Biochemist: The target is a bacterial nucleotidyltransferase domain-containing protein: MVENQTGQPDQAEPRRYDALAAAEHIPEMVDRIVAAFDPAKIILFGSHARGDAHRWSDVDLLVVFDEAVDIREMTVAIRRVLRDIPAPKDIVVTDTAHLAEHGREIGTVFRPALRTGRVLYERT

The starting binder is a nanobody, numbered sequentially: QVQLQESGGGLVQAGGSLRLSCAASGNIRSLKLMGWYRQAPGKEREFVAAIFGDTFAIYADSVKGRFTISRDNAKNTVYLQMNSLKPEDTAVYYCASPGLGYWGQGTQVTVSS

Predicted structure:
Amino acid sequence: MVENQTGQPDQAEPRRYDALAAAEHIPEMVDRIVAAFDPAKIILFGSHARGDAHRWSDVDLLVVFDEAVDIREMTVAIRRVLRDIPAPKDIVVTDTAHLAEHGREIGTVFRPALRTGRVLYERT
Amino acid sequence: QVQLQESGGGLVQAGGSLRLSCAASGNIRSLKLMGWYRQAPGKEREFVAAIFGDTFAIYADSVKGRFTISRDNAKNTVYLQMNSLKPEDTAVYYCASPGLGYWGQGTQVTVSS
């Protein structure tokens, strides 16, 4: 584990993120993304999905759309909707076809997300 | 299209326990996220606990170790087991599937000191 601060134990005043663990905000993140963008699926991956997250760990979300989207513009739009949520975030956007074609590729975020991720939302 | 109905609230002494239930009806097969929220008089609604699918649960810090969320898919019901209750837990408790926009009517929990 990386130390919080070199040479200074600051145990008297909890940091804002420490007091409101990042994981507590996941339901709100999911709600906002679904309401604003209507994705096909949202998958939690990374340390929060594995259960080994530190308090500072990003909430890693894979957001999957039915149709191809401008990935860069959609990622920015999602981050804007979430920006006042006080938790660190890593948002990855894809679509169903891209995930089907590349989801098993070693070295991508998609493979671990599909193998060990947790589906937080799926449209039916 | 989905209706959520809470039950199990009531009056209990501090240190006591209650089990809330949230029965879902209607077109429920897509309900992946279920959660509990609460609102005390004069305060904003706050997150209590959520369950994603069957086994992945997230809790507010104020209730960790005291409350447990669980799900019985055969009964289409989500539960909130509330132990070691404190007066600060007094609120109307709402069951919700927030990603789909479904909210229950609420059930009152009152914890007397």
């Amino acid at each position: 584990m990386v130390e919080n601060q070199t040479g200074q134990p600051d145990q008297a005043e909890p940091r804002r993120y420490d007091a409101l663990a990042a994981a507590e905000h996941i339901p709100e993140m999911v709600d906002r993304i679904v309401a604003a963008f209507d994705p096909a699926k949202i998958i939690l991956f990374g340390s929060h999905a594995r259960g080994d997250a530190h308090r500072w760990s990003d909430v890693d979300l894979l957001v999957v759309f039915d149709e191809a989207v401008d990935i860069r513009e959609m990622t920015v739009a999602i981050r804007r909707v979430l920006r006042d949520i006080p938790a660190p975030k890593d948002i990855v956007v894809t679509d169903t076809a891209h995930l089907a074609e590349h989801g098993r590729e070693i070295g991508t975020v998609f493979r671990p997300a599909l193998r060990t991720g947790r589906v937080l939302y799926e449209r039916t | 299209q989905v209706q959520l109905q809470e039950s199990g609230g009531g009056l209990v002494q501090a240190g006591g326990s209650l089990r809330l239930s949230c029965a879902a009806s209607g077109n429920i097969r897509s309900l992946k996220l279920m959660g509990w929220y609460r609102q005390a008089p004069g305060k904003e609604r706050e997150f209590v606990a959520a369950i994603f699918g069957d086994t992945f649960a997230i809790y507010a810090d104020s209730v960790k170790g005291r409350f447990t969320i669980s799900r019985d898919n055969a009964k289409n019901t989500v539960y909130l087991q509330m132990n070691s209750l404190k007066p600060e837990d007094t609120a109307v408790y709402y069951c919700a599937s927030p990603g789909l926009g479904y909210w229950g009517q609420g059930t009152q929990v009152t914890v007397s000191s």

Structural biologist: All structures and outcomes here are computed predictions, judged at the interface rather than measured.

Biochemist: The binder's Phe56, in CDR2, rests against target Leu44, Arg118 and Leu120. Does Phe56→Asp sacrifice predicted binding strength?

Structural biologist: Yes, a great deal, and no reliable binding pose emerges. A short, charged side chain is probably a poor cover for those leucines.

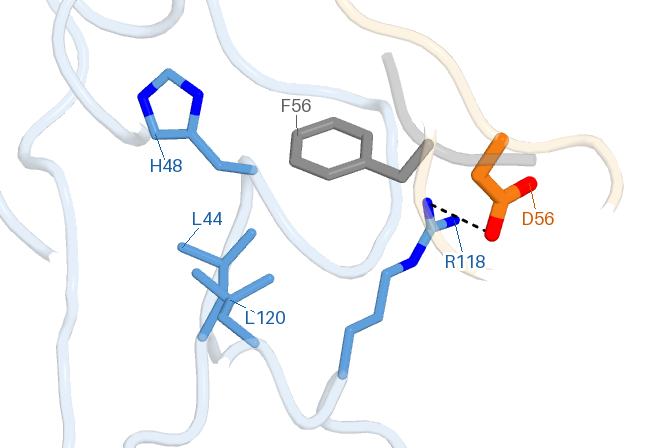
Phe56→Asp, with the old side chain gray, the new one orange, and target Leu44, His48, Arg118 and Leu120 blue. Dashes in these pictures mark polar contacts in a single prediction; a bond that most other predictions lack is treated as absent in the text.

Biochemist: In CDR3, the backbone of Gly99 hydrogen-bonds to target Asp31. Is the Gly99→Ile mutant predicted to hold on as well as before?

Structural biologist: Yes, about as well, so glycine stays. Isoleucine keeps the bond and touches target Asp31 and Val34, but the pose shifts and binder Phe52 leaves target Ile26, perhaps cancelling the gain.

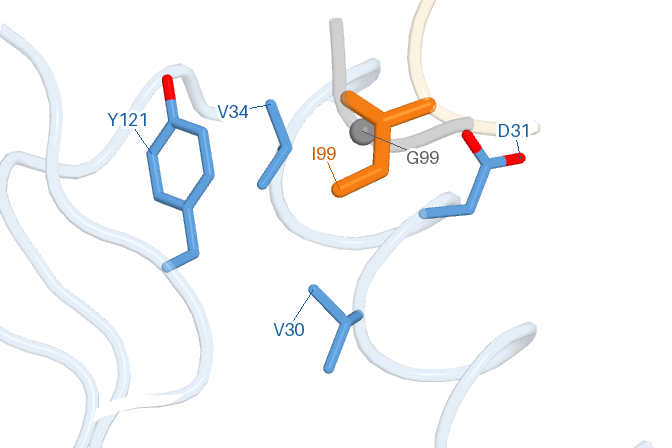
Gly99→Ile beside target Val30, Asp31, Val34 and Tyr121.

Biochemist: Phe52, in CDR2, contacts target Ile26, Pro27 and Leu120. What would you expect Phe52→Leu to do to binding?

Structural biologist: Probably weaken it. The binder's placement becomes uncertain. Leucine is still hydrophobic, so the ring's breadth may be what matters.

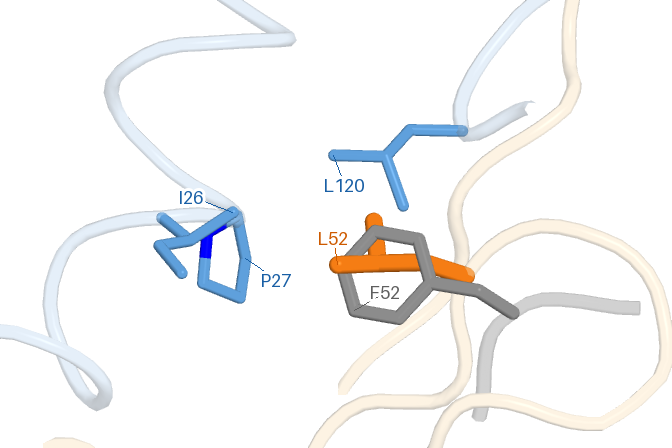
Phe52→Leu beside target Ile26, Pro27 and Leu120.

Biochemist: Neighboring Gly53 has no steady target contact. If the binder carried Gly53→Ile, would predicted binding get stronger?

Structural biologist: Yes, and this becomes the working design. Ile53 makes no lasting contact either, but the binder repositions. Its Asp54 gains a salt bridge to target Arg118, its Phe52 trades target Ile26 for Leu44 and Arg118, and its Phe56 leaves Leu44. Replacing flexible glycine may favor a better-fitting loop shape.

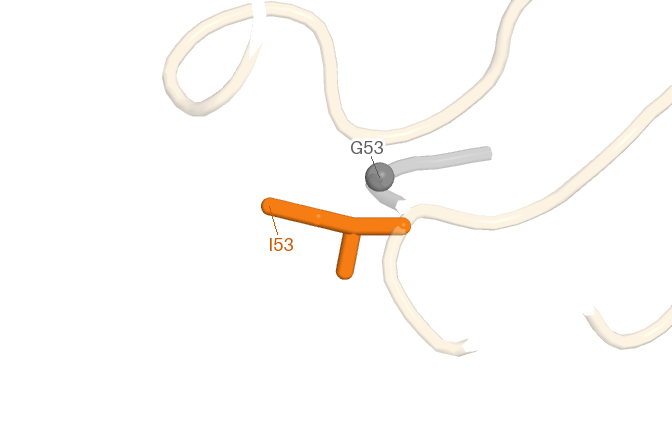
Gly53→Ile, with no target residue near enough to show.

Biochemist: Pro98, in CDR3, now lies against target Pro27. Does Pro98→Ile sacrifice binding strength?

Structural biologist: No, predicted strength improves, and the swap joins the working design. Ile98 keeps target Pro27 and also reaches Val30, probably burying more of that helix's hydrophobic face.

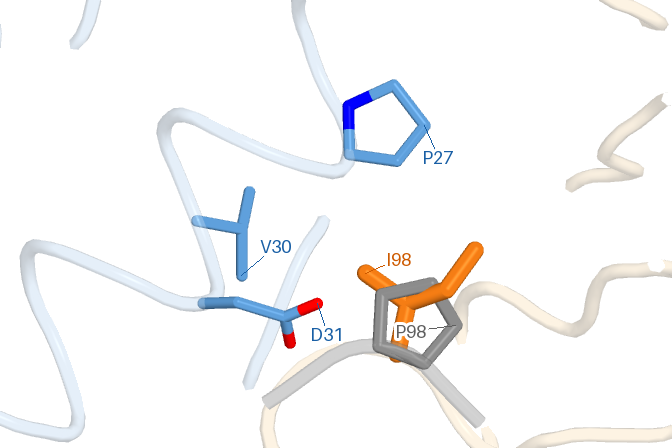
Pro98→Ile beside target Pro27, Val30 and Asp31.

Biochemist: Binder Phe52 now meets target Leu44, Arg118 and Leu120. Does the Phe52→Gly mutant still hold on as well?

Structural biologist: No, it is predicted to hold far less well. Glycine makes no consistent contact, and binder Phe56 loses target Gly51. As with leucine, the likely problem is too little side chain to cover the patch.

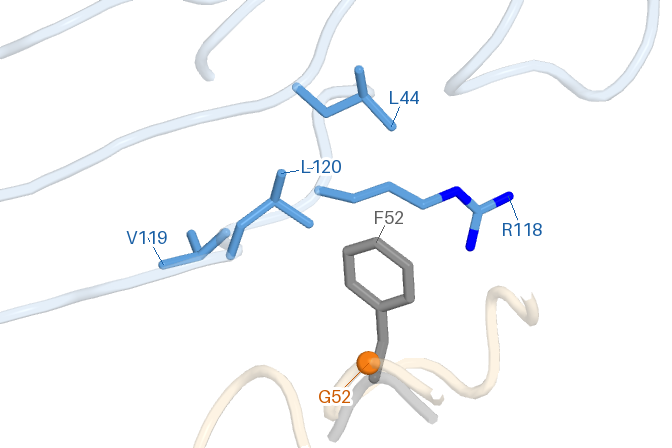
Phe52→Gly beside target Leu44, Arg118, Val119 and Leu120.

Biochemist: Ala50, in CDR2, only grazes target Pro27. What do you expect from Ala50→Pro?

Structural biologist: Probably much weaker binding, with no dependable pose. That faint contact hardly explains it. Proline restricts the backbone and removes an amide hydrogen, which may distort the start of the loop.

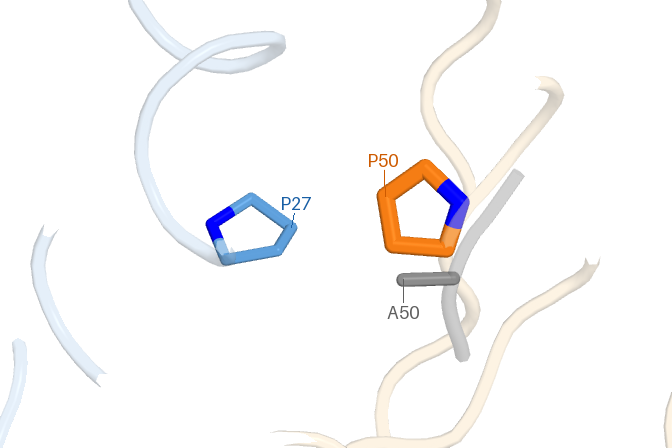
Ala50→Pro beside target Pro27.

Biochemist: Leu33, in CDR1, leans on target Leu120. Would Leu33→Lys make binding stronger?

Structural biologist: No, predicted binding weakens sharply, and no convincing complex emerges. Burying a charge against leucine is probably too costly.

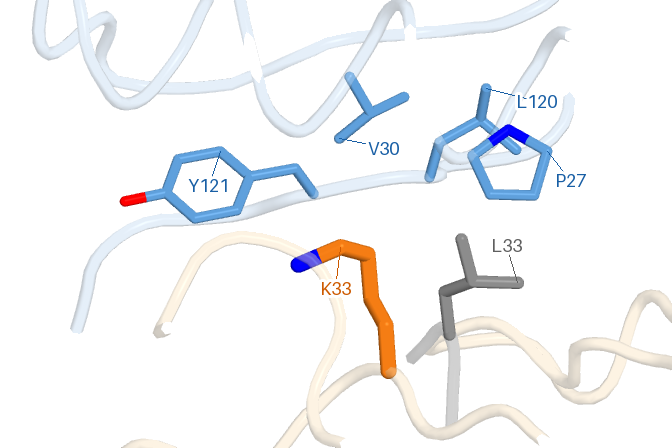
Leu33→Lys beside target Pro27, Val30, Leu120 and Tyr121.

Biochemist: Ile58, in CDR2, sits against Ala23 and Ile26 on the target's helical surface. Does Ile58→Leu cost binding strength?

Structural biologist: Yes, predicted strength falls. Leucine keeps target Ile26 but loses Ala23. The side chain is no smaller, so the position of its branch seems to matter.

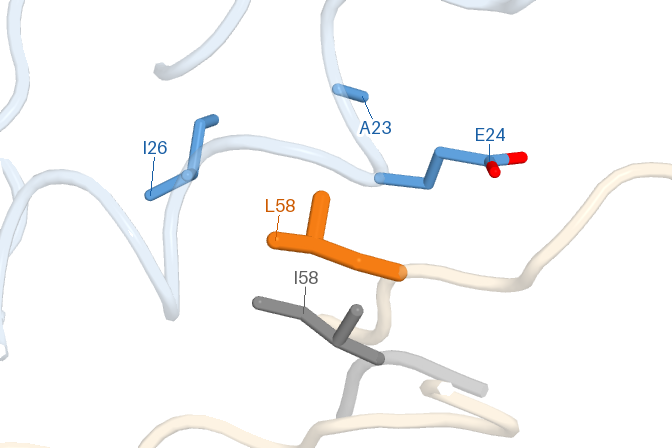
Ile58→Leu beside target Ala23, Glu24 and Ile26.

Biochemist: Lys32, in CDR1, touches target Val119. Does the Lys32→Gln mutant hold on as well as the working design?

Structural biologist: Yes, and even better in the prediction, so it is carried forward. Gln32 keeps target Val119 and adds Tyr121. A neutral amide may lie along that strand more comfortably than a charged lysine.

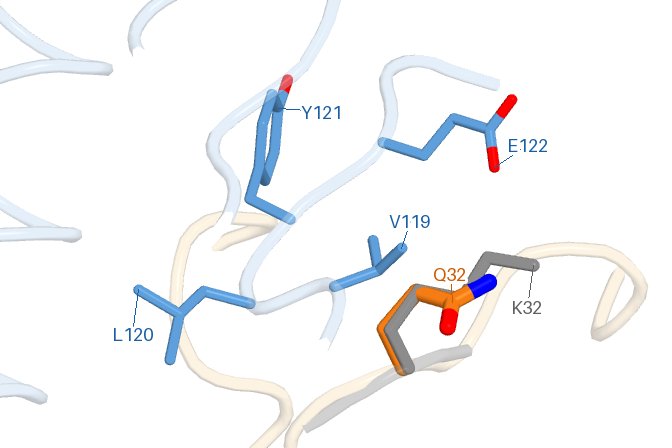
Lys32→Gln beside target Val119, Leu120, Tyr121 and Glu122.

Biochemist: Thr55, in CDR2, has no regular partner on the target. What would Thr55→Asp do to binding, if anything?

Structural biologist: I would expect it to weaken. Aspartate finds no partner either, so contacts don't explain the loss. A second negative charge beside binder Asp54 might disturb the loop.

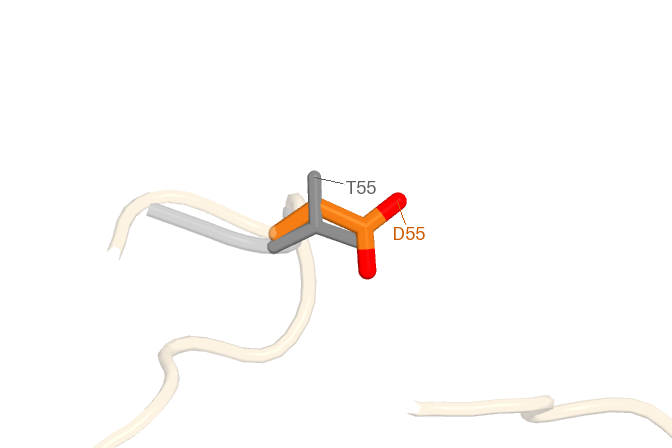
Thr55→Asp, with no target residue near enough to show.

Biochemist: Binder Leu33 still touches target Leu120. With Leu33→Tyr, would binding get stronger?

Structural biologist: No, it is predicted to weaken greatly. Tyrosine keeps that contact, but the pose moves: binder Gln32 and Phe52 lose target Val119, and binder Phe56 loses target Gly51. Taken with lysine, this suggests a site suited to a modest-sized, nonpolar side chain.

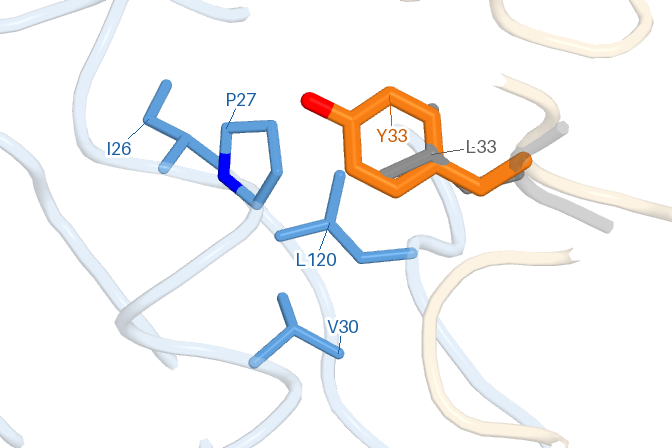
Leu33→Tyr beside target Ile26, Pro27, Val30 and Leu120.

Biochemist: Asp54, in CDR2, forms the salt bridge with target Arg118. Does Asp54→Ser sacrifice binding strength?

Structural biologist: Yes, the predicted loss is large, and the binder cannot be placed with confidence. Serine has no charge to pair with arginine, which suggests that the bridge helps anchor the loop.

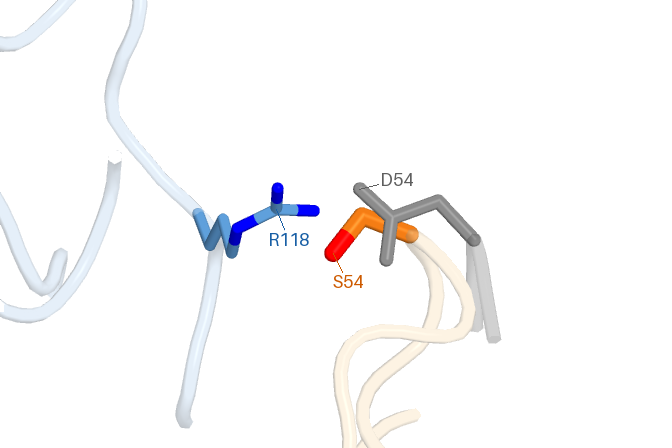
Asp54→Ser, laid onto the working design's pose, beside target Arg118.

Biochemist: Binder Gly99 retains its backbone hydrogen bond to target Asp31. Does the Gly99→Gln mutant hold on as well?

Structural biologist: No, its predicted hold is far weaker. Gln99 touches target Tyr121, but the bond is gone and the binder shifts. Its Gln32 leaves target Val119 and hydrogen-bonds to the backbone of Glu122, its Leu33 moves from target Leu120 to Pro27 and Val30, and its Phe52 loses target Arg118. The new contacts apparently cannot replace the old.

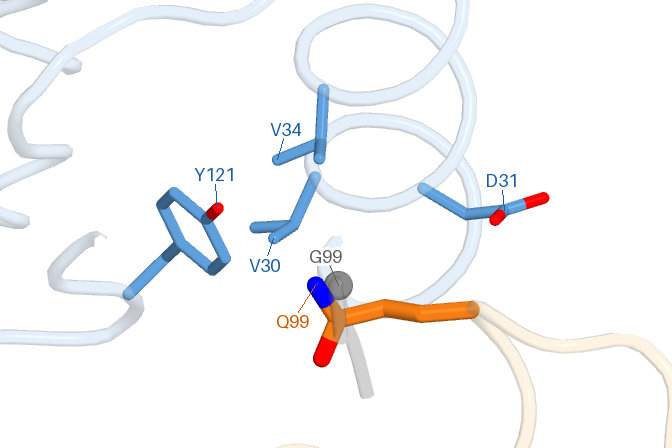
Gly99→Gln beside target Val30, Asp31, Val34 and Tyr121.

Biochemist: What would you expect from Gly99→Leu at that same hydrogen-bonded position?

Structural biologist: Probably weaker binding. Leucine touches target Asp31 and Tyr121 without the bond. Binder Gln32 and Leu33 rearrange as they do with glutamine, and binder Ser30 loses target Thr124. Isoleucine keeps the bond and breaks even, albeit in the starting design, so the bond may matter more than glycine itself.

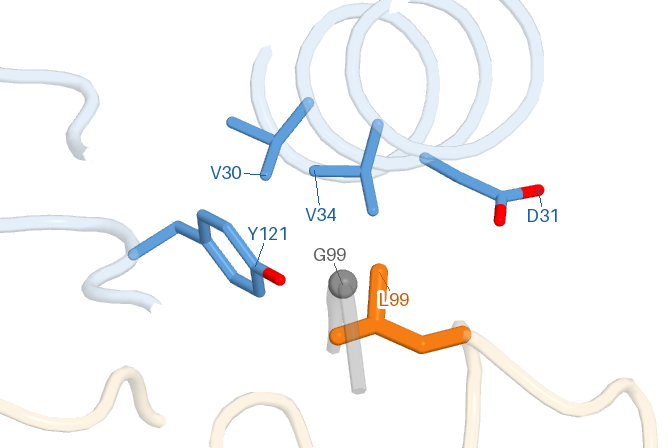
Gly99→Leu beside target Val30, Asp31, Val34 and Tyr121.

Biochemist: Binder Ile58 spans target Ala23 and Ile26. Would Ile58→Val strengthen binding?

Structural biologist: No, predicted binding becomes much weaker. Valine keeps target Ala23 but loses Ile26, and binder Phe52 loses target Val119. Leucine and valine each miss a different partner, so reaching both seems to take isoleucine's length and branching together.

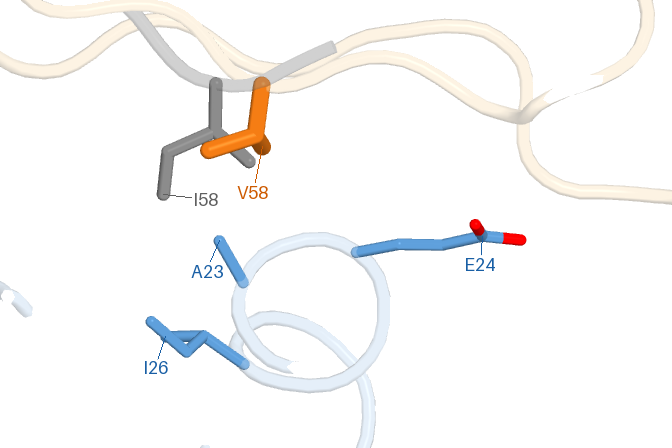
Ile58→Val beside target Ala23, Glu24 and Ile26.

Biochemist: Ser30, in CDR1, contacts target Thr124. Does Ser30→Asn sacrifice binding strength?

Structural biologist: No, predicted strength is roughly preserved, and the working design keeps serine. Asparagine retains the contact and adds a hydrogen bond to the backbone of target Arg123. Near the chain's end, that bond may merely replace one with water.

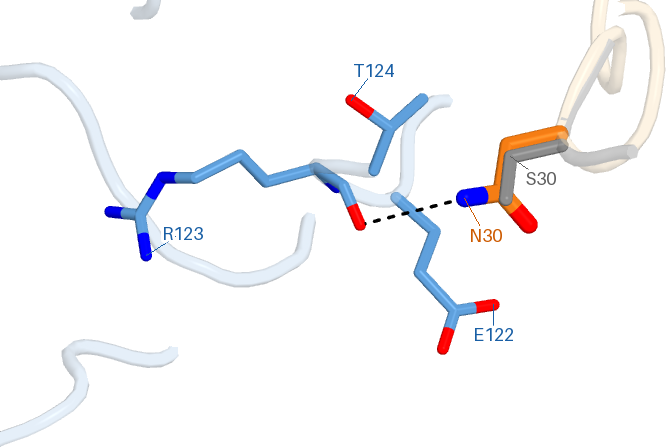
Ser30→Asn beside target Glu122, Arg123 and Thr124.

Biochemist: Which design comes out best overall?

Structural biologist: The Lys32→Gln/Gly53→Ile/Pro98→Ile mutant, which has a confidently modelled interface and is predicted to bind far better than the start: QVQLQESGGGLVQAGGSLRLSCAASGNIRSLQLMGWYRQAPGKEREFVAAIFIDTFAIYADSVKGRFTISRDNAKNTVYLQMNSLKPEDTAVYYCASIGLGYWGQGTQVTVSS

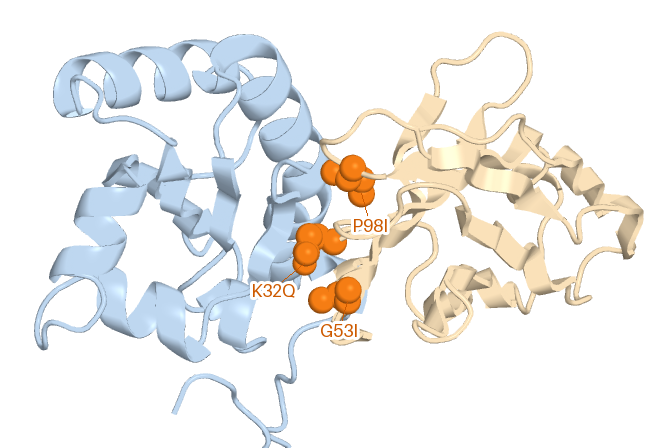
The final complex, target pale blue and binder pale orange, with the Lys32→Gln/Gly53→Ile/Pro98→Ile side chains as orange spheres.

Biochemist: So what does this target want from a binder?

Structural biologist: The predictions favor closely fitted hydrophobic contacts, supported by a salt bridge and backbone hydrogen bonds. Around the target's strands, they favor aromatic rings at binder positions 52 and 56, aspartate at 54 for target Arg118, leucine at 33 for target Leu120, and neutral glutamine at 32 along target Val119 and Tyr121.

On the helical side, they favor binder isoleucines at 58, for target Ala23 and Ile26, and at 98, for target Pro27 and Val30, with the backbone of binder residue 99 bonded to target Asp31. Framework Phe47, Asp61 and Lys64 also contact this side, though no swap tests them. Binder Ile53 appears to help indirectly, through loop shape.

In the binder, the predictions argue against shrinking the rings, putting aspartate at 55 or 56, removing the charge at 54, placing lysine or tyrosine at 33, introducing proline at 50, or reshaping Ile58 even conservatively. They also disfavor side chains at 99 that gain contacts at the expense of the backbone hydrogen bond.